Mutating a nanobody against a macro domain-containing protein

The target is a macro domain-containing protein.

Target sequence: MNGVQFVFVFGSNLAGRHGKGAALYAKQHFGAEYGVGVGRTGNAYAIPTKDRELRTLSLEVVEEGIKAFIEYARERAREAPYEIFILTPIGCGLAGHAKANIAEIFKRLSLPENVLLSNTWVTD

Starting nanobody, numbered sequentially along the chain: QVQLQESGGGLVQAGGSLRLSCTASGRTFFVLVMGWFRQAPGKDREFVAAINASGSSTDNAGSVKGRFTISRDNAKNTVYLQMNSLKPEDTAVYYCAARRGYTYRRLEKYKYWGQGTQVTVSS

This is the structural model for those sequences.
């Protein structure tokens, strides 16, 4: 695919351990870095859903990470229009939030055009 | 809402050092790019330094490179500016600022601002 760069958006812990689930996949395949639990590294973007002790963050705190991602993606749309962010159902795996609750946050905040949902939102 | 409070300003002789601190309220510090800007009398507010949310990347204006160091302590919701080898032209009100996103230098992108702390460098 000429000109397109996919960026994998995954749920992380604030310590950046990336030891299981989508975070491990991001480290193995998209350049997520151990020790970095927030923001872009390589072709991955971390949205925290667990704290440094791997306890689940509240939806309110997760939403703040989602807002930061959306601002980032909007800026990238202007500066790097070839980037497409693949958004996974962050917080819905090991962190235990219901997909409907996370999806409602994204619907309310409005995703920019350069963010696409991964198929895992619908595969259960 | 984020509220920012600077401290550590004051009067110092040229060649001296000061350390500024900025404490952020609330639970959002961990996602914020933090920056320091300054405004000298009669001049526009200018970029000094910034640090990304994780602390893994920093940027400094050319005029302070090698002299000022930005750092953050996410456990304390605090960003620091260590200012060494101070010069009279560093005299200004220093503002702590915060934003979401990723760019460092664009003043118009910073949504939250402190009230500022005066730094005066005497010759």

The structures, and every verdict on whether binding rises, falls or holds steady, come from computation rather than measurement.

Q: What does p.Phe30Ile+p.Arg100Trp, in the nanobody's CDR1 and CDR3 loops, do?

A: Predicted binding is far weaker. In the starting design, Phe30 rests against the target's nonpolar Leu14, Pro48 and Val61, while Arg100 forms a salt bridge with target Glu64 and lies along Lys67, Ala68 and Glu71. The variant cannot be placed reliably on the target, and the loss cannot be assigned to either mutation alone.

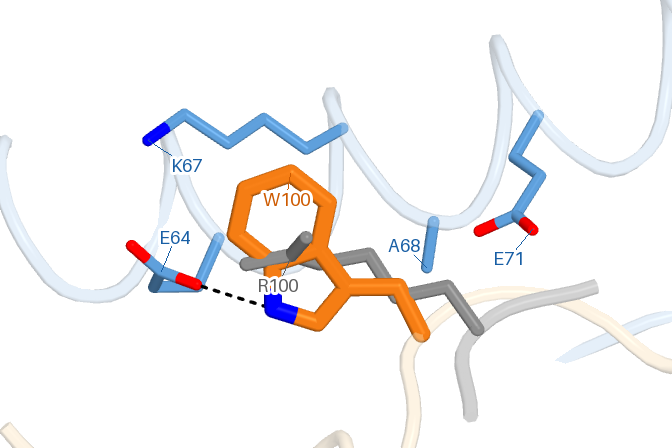
p.Arg100Trp, with the old side chain gray, the new one orange, and target Glu64, Lys67, Ala68 and Glu71 blue. In every panel, a dashed line is a polar contact in that particular model; the text goes by what most predictions agree on, which may be fewer bonds.

Q: How does p.Phe30Asn+p.Tyr102His, in the same two loops, compare with the start?

A: It is predicted to bind far worse. The original Tyr102 sits against target Tyr72, Glu75 and Arg76 and hydrogen-bonds to Arg76 and Glu79. No dependable model of the new contacts emerges. Polar asparagine may suit Phe30's nonpolar patch poorly, but this pair does not isolate that effect.

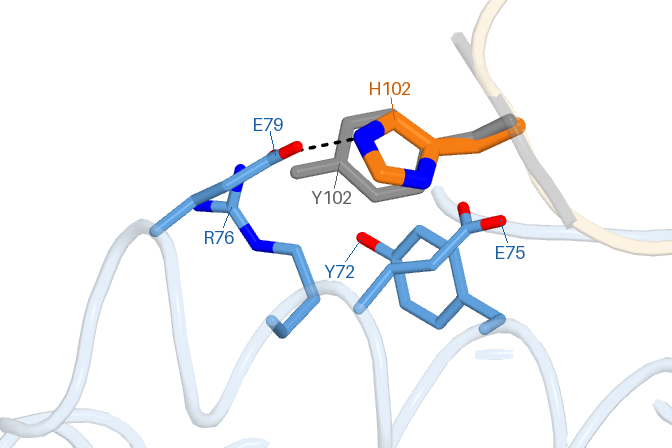
p.Tyr102His beside target Tyr72, Glu75, Arg76 and Glu79.

Q: What about p.Ala53Leu+p.Arg100Ala, in CDR2 and CDR3?

A: Predicted binding is weaker. Leu53 touches only target Val38, as alanine does. Ala100 keeps contact with target Glu71 but gives up Lys67, Ala68 and the Glu64 salt bridge, and binder Arg106 loses its salt bridge to target Glu79. These losses plausibly outweigh anything leucine adds.

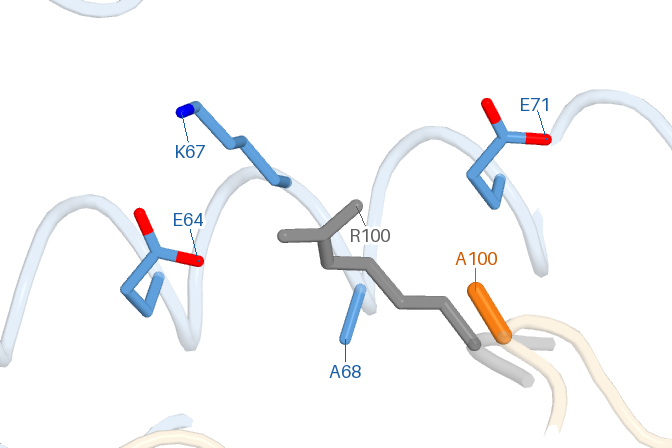
p.Arg100Ala beside target Glu64, Lys67, Ala68 and Glu71.

Q: What happens with p.Tyr102Ile alone?

A: The variant is predicted to bind far worse than the start. Its position on the target is uncertain, but isoleucine has neither tyrosine's flat ring nor its hydrogen-bonding hydroxyl, and either could matter here.

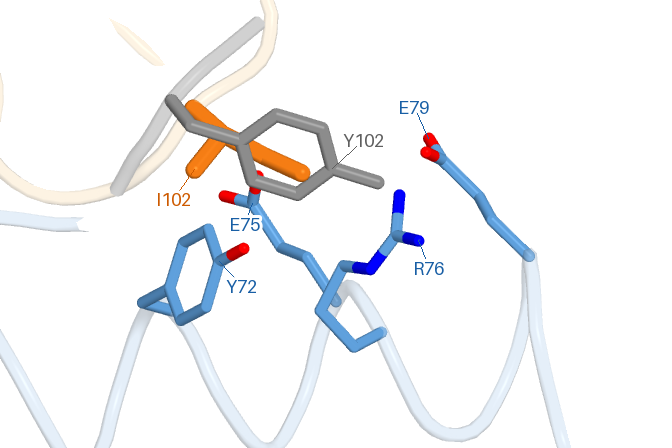
p.Tyr102Ile with target Tyr72, Glu75, Arg76 and Glu79.

Q: How does p.Arg27Tyr, in CDR1, fare?

A: Predicted binding is about the same. Arginine only grazes target Val61, and tyrosine settles against it more fully, to no evident benefit. The starting sequence remains the working design.

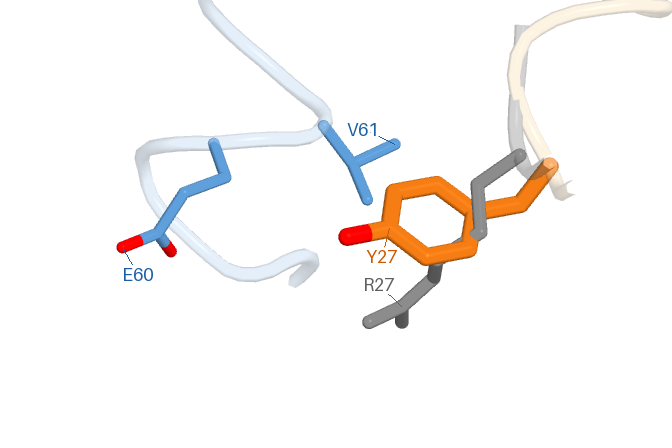
p.Arg27Tyr near target Glu60 and Val61.

Q: And p.Thr28Asn, one residue along?

A: Predicted binding is stronger, and this becomes the working design. Both side chains lie against target Glu64, and binder Phe30 now reaches Glu64 too. A subtle adjustment of the loop may be responsible, though the contacts explain little.

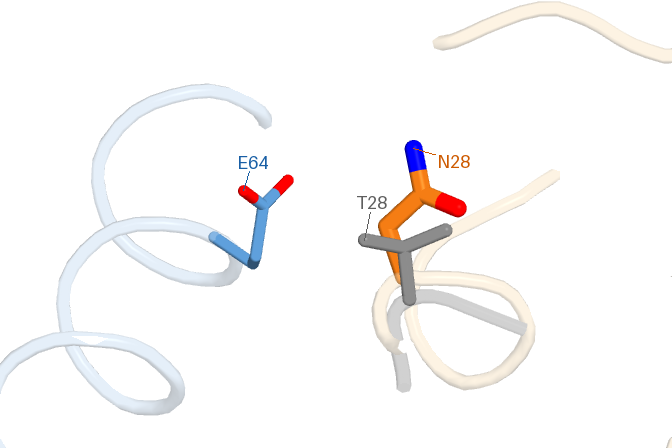
p.Thr28Asn next to target Glu64.

Q: With Asn28 in place, what does p.Tyr102His do?

A: Predicted binding is essentially unchanged, and the mutation is not kept. Histidine preserves the packing against target Tyr72, Glu75 and Arg76, the backbone hydrogen bond to Glu75 and the hydrogen bond to Glu79. Only the bond to Arg76 goes, so a smaller polar ring appears sufficient. This also casts suspicion on Asn30 in the earlier pair.

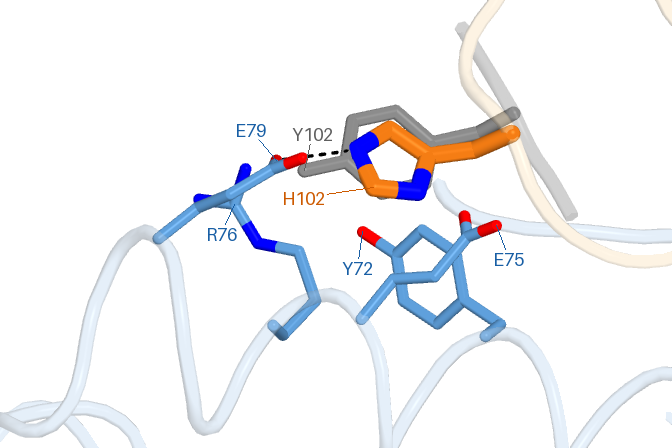
p.Tyr102His among target Tyr72, Glu75, Arg76 and Glu79.

Q: What follows from p.Val31Leu+p.Arg100Ala, in CDR1 and CDR3?

A: This pair is predicted to bind far worse. Val31 touches target Ala68, whereas the longer leucine meets Pro48, Glu64 and Gly65. Ala100 loses the salt bridge to target Glu64 and only brushes Ala68 and Glu71. Binder Arg27 gains contact with target Val61 as Phe30 leaves Glu64. A shifted CDR1 and a shortened residue 100 could both contribute.

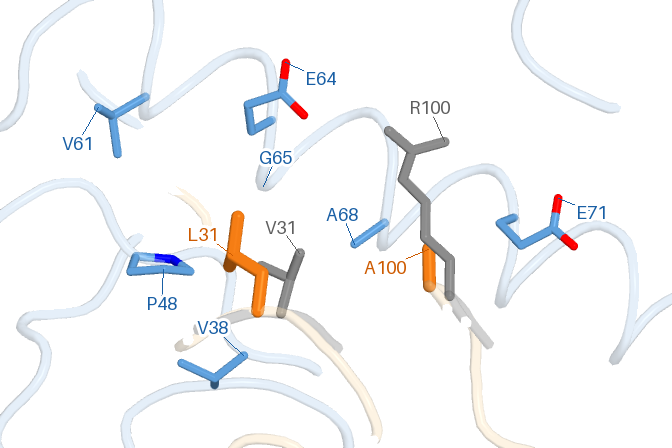
p.Val31Leu+p.Arg100Ala with target residues including Pro48, Glu64, Gly65, Ala68 and Glu71.

Q: What is the effect of p.Tyr102Leu?

A: Predicted binding is much weaker. Leucine still meets target Tyr72 and Glu75 and keeps the backbone hydrogen bond, but it loses all contact with Arg76 and Glu79. Nonpolar bulk alone seems inadequate on this charged stretch of helix.

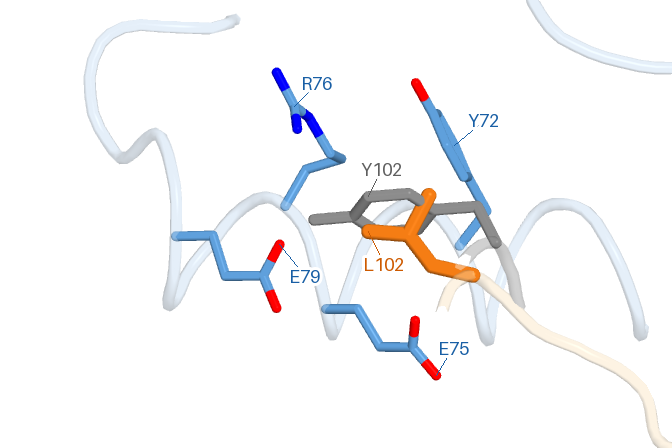
p.Tyr102Leu beside target Tyr72, Glu75, Arg76 and Glu79.

Q: How does the working design respond to p.Arg27Gly?

A: It is predicted to bind far worse. Arginine's glancing contacts with target Glu60, Val61 and Glu64 vanish and binder Phe30 loses Glu64, although binder Arg99 gains a salt bridge to target Glu71. These changes hardly explain so large a drop. Glycine may make CDR1 too flexible.

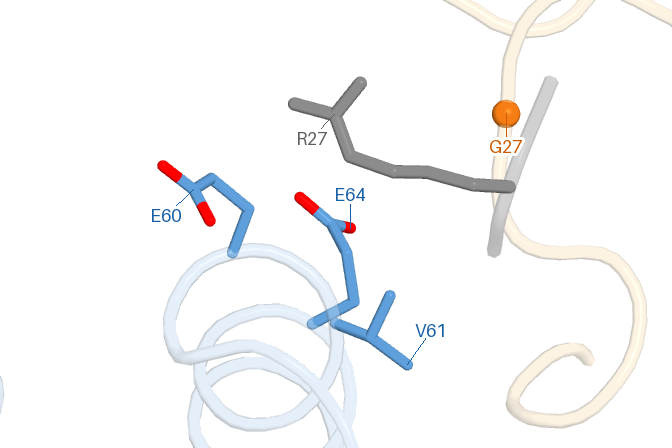
p.Arg27Gly near target Glu60, Val61 and Glu64.

Q: What does p.Arg100Tyr do?

A: The variant is predicted to bind better and becomes the working design. Tyrosine trades the salt bridge with target Glu64 for a hydrogen bond and lies along Lys67, Ala68 and Glu71. It probably helps by covering this helix without placing a positive charge beside Lys67. Elsewhere in the binder, Asn28 gains a hydrogen bond to target Glu64, Val31 reaches target Gly65, and Arg99 forms a salt bridge with target Glu71.

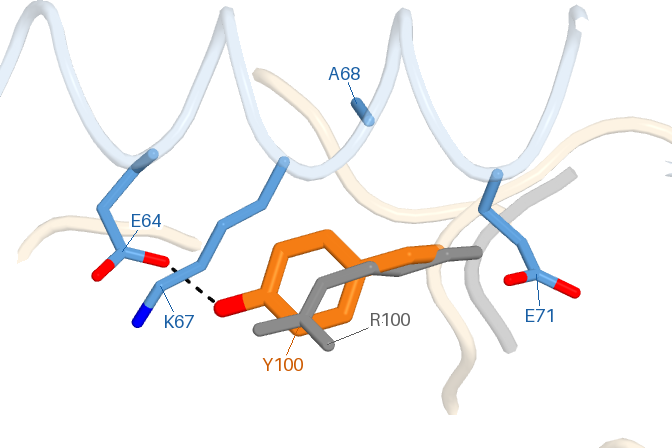
p.Arg100Tyr beside target Glu64, Lys67, Ala68 and Glu71.

Q: Starting from Asn28 and Tyr100, how does p.Phe30Asp+p.Tyr100Met fare?

A: Predicted binding is far weaker, and the modelled complex is unreliable. Aspartate would bring a charge to the target's nonpolar Leu14, Pro48 and Val61, and methionine cannot donate tyrosine's hydrogen bond to Glu64. Either change could be costly.

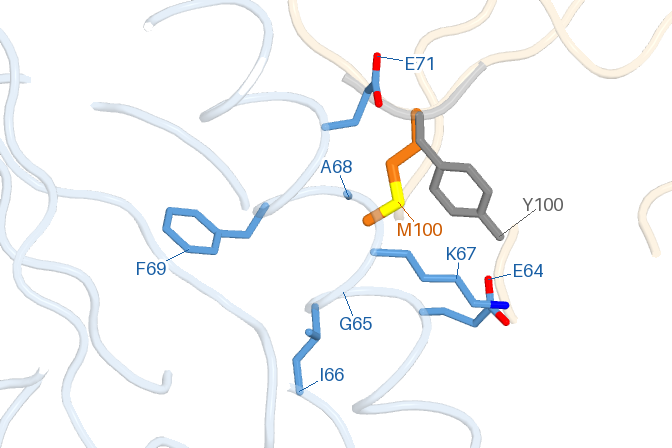
p.Tyr100Met, laid onto the earlier design's pose, with target residues including Glu64, Lys67, Ala68 and Glu71.

Q: What does p.Tyr102Ile do in this newer background?

A: Predicted binding is again much weaker. Like leucine, isoleucine holds on to target Tyr72 and Glu75 but loses Arg76 and Glu79. The contacts recently gained by binder Asn28, Val31 and Arg99 also disappear, suggesting that residue 102 helps seat the wider interface.

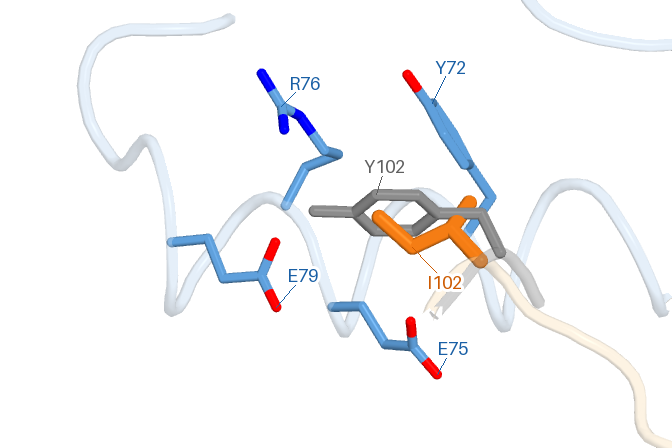
p.Tyr102Ile among target Tyr72, Glu75, Arg76 and Glu79.

Q: And p.Val31Ile+p.Tyr102Trp?

A: The variant is predicted to bind far worse. Ile31 adds target Val38 and Pro48 to valine's contacts. Trp102 keeps tyrosine's packing, but its side chain hydrogen-bonds to target Glu75 instead of Arg76 and Glu79, while binder Thr103 loses a hydrogen bond and packing with Glu75. Either larger side chain may crowd the interface.

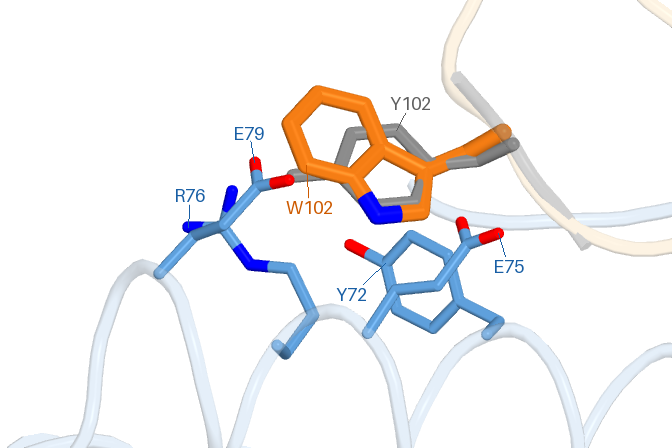
p.Tyr102Trp with target Tyr72, Glu75, Arg76 and Glu79.

Q: What comes of p.Tyr102His+p.Tyr104Phe, both in CDR3?

A: Predicted binding is stronger, and both mutations enter the working design. Histidine again keeps all of tyrosine's contacts except the hydrogen bond to target Arg76. Residue 104 has no lasting contact with the target before or after, so the contacts leave the gain unexplained. Histidine alone is neutral in an earlier background, but no variant isolates Phe104, and the credit belongs to the pair.

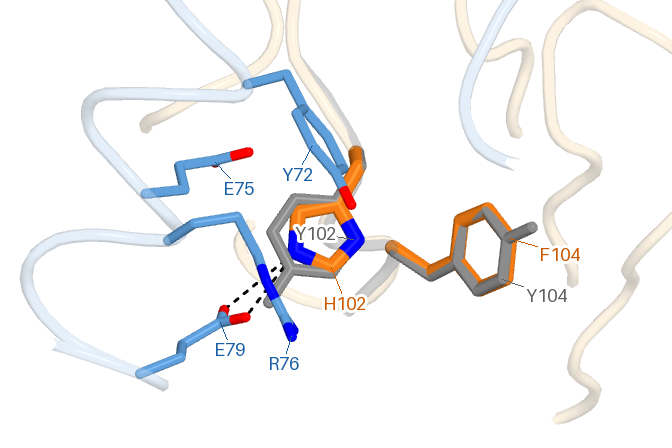
p.Tyr102His+p.Tyr104Phe with target Tyr72, Glu75, Arg76 and Glu79.

Q: How does p.Tyr100Phe+p.Thr103Ala, in the same loop, compare?

A: It is predicted to bind worse and is not kept. Phe100 still lies along target Lys67, Ala68 and Glu71 but cannot hydrogen-bond to Glu64. Ala103 loses threonine's side-chain and backbone hydrogen bonds to target Glu75 and scarcely reaches it. One or both of the missing hydroxyls probably matter.

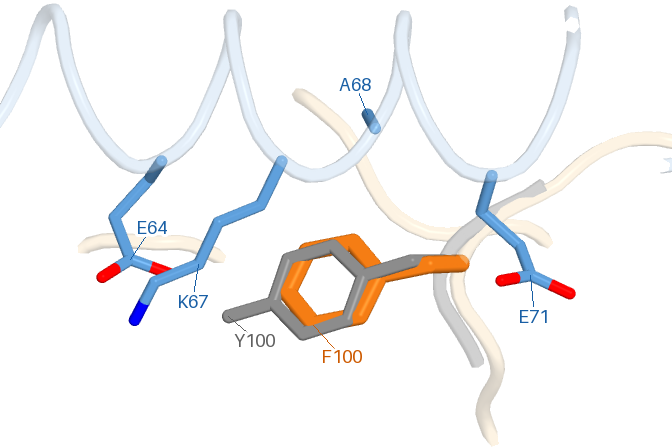
p.Tyr100Phe beside target Glu64, Lys67, Ala68 and Glu71.

The best design overall carries p.Thr28Asn+p.Arg100Tyr+p.Tyr102His+p.Tyr104Phe. It is predicted to bind far better than the start, and its interface is modelled with confidence.

Final sequence: QVQLQESGGGLVQAGGSLRLSCTASGRNFFVLVMGWFRQAPGKDREFVAAINASGSSTDNAGSVKGRFTISRDNAKNTVYLQMNSLKPEDTAVYYCAARYGHTFRRLEKYKYWGQGTQVTVSS

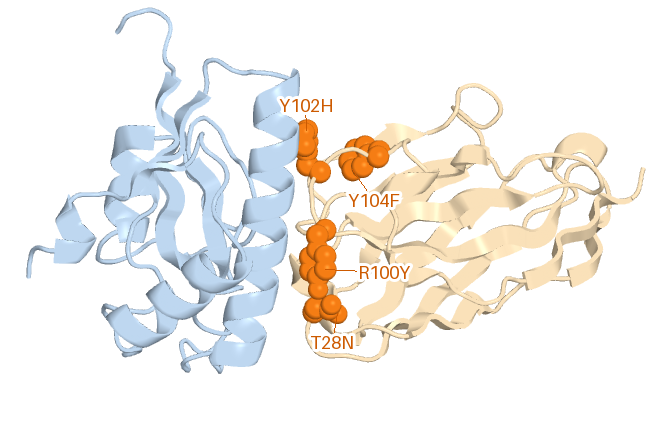
The whole final complex, with the target pale blue, the binder pale orange and the side chains that differ from the start as orange spheres.

The predictions favor a binder whose CDR3 follows the target helix from Glu64 to Glu79 with rings that both pack and hydrogen-bond. That means tyrosine at binder position 100, reaching target Glu64, and tyrosine or histidine at 102, reaching target Glu79, with histidine plus Phe104 the best combination tried. Binder Arg99 pairs with target Glu71 and Glu75, and binder Thr103 hydrogen-bonds to Glu75, though neither is tested alone. In CDR1, the predictions favor Asn28 beside target Glu64, and keeping Phe30 on the nonpolar patch with a compact Val31 next to it.

They argue most directly against glycine at binder position 27 and leucine or isoleucine at 102. Replacing Phe30, enlarging Val31, putting alanine, methionine, phenylalanine or tryptophan at 100, and using tryptophan at 102 or alanine at 103 also accompany weaker predicted binding, although that evidence comes only from paired mutations.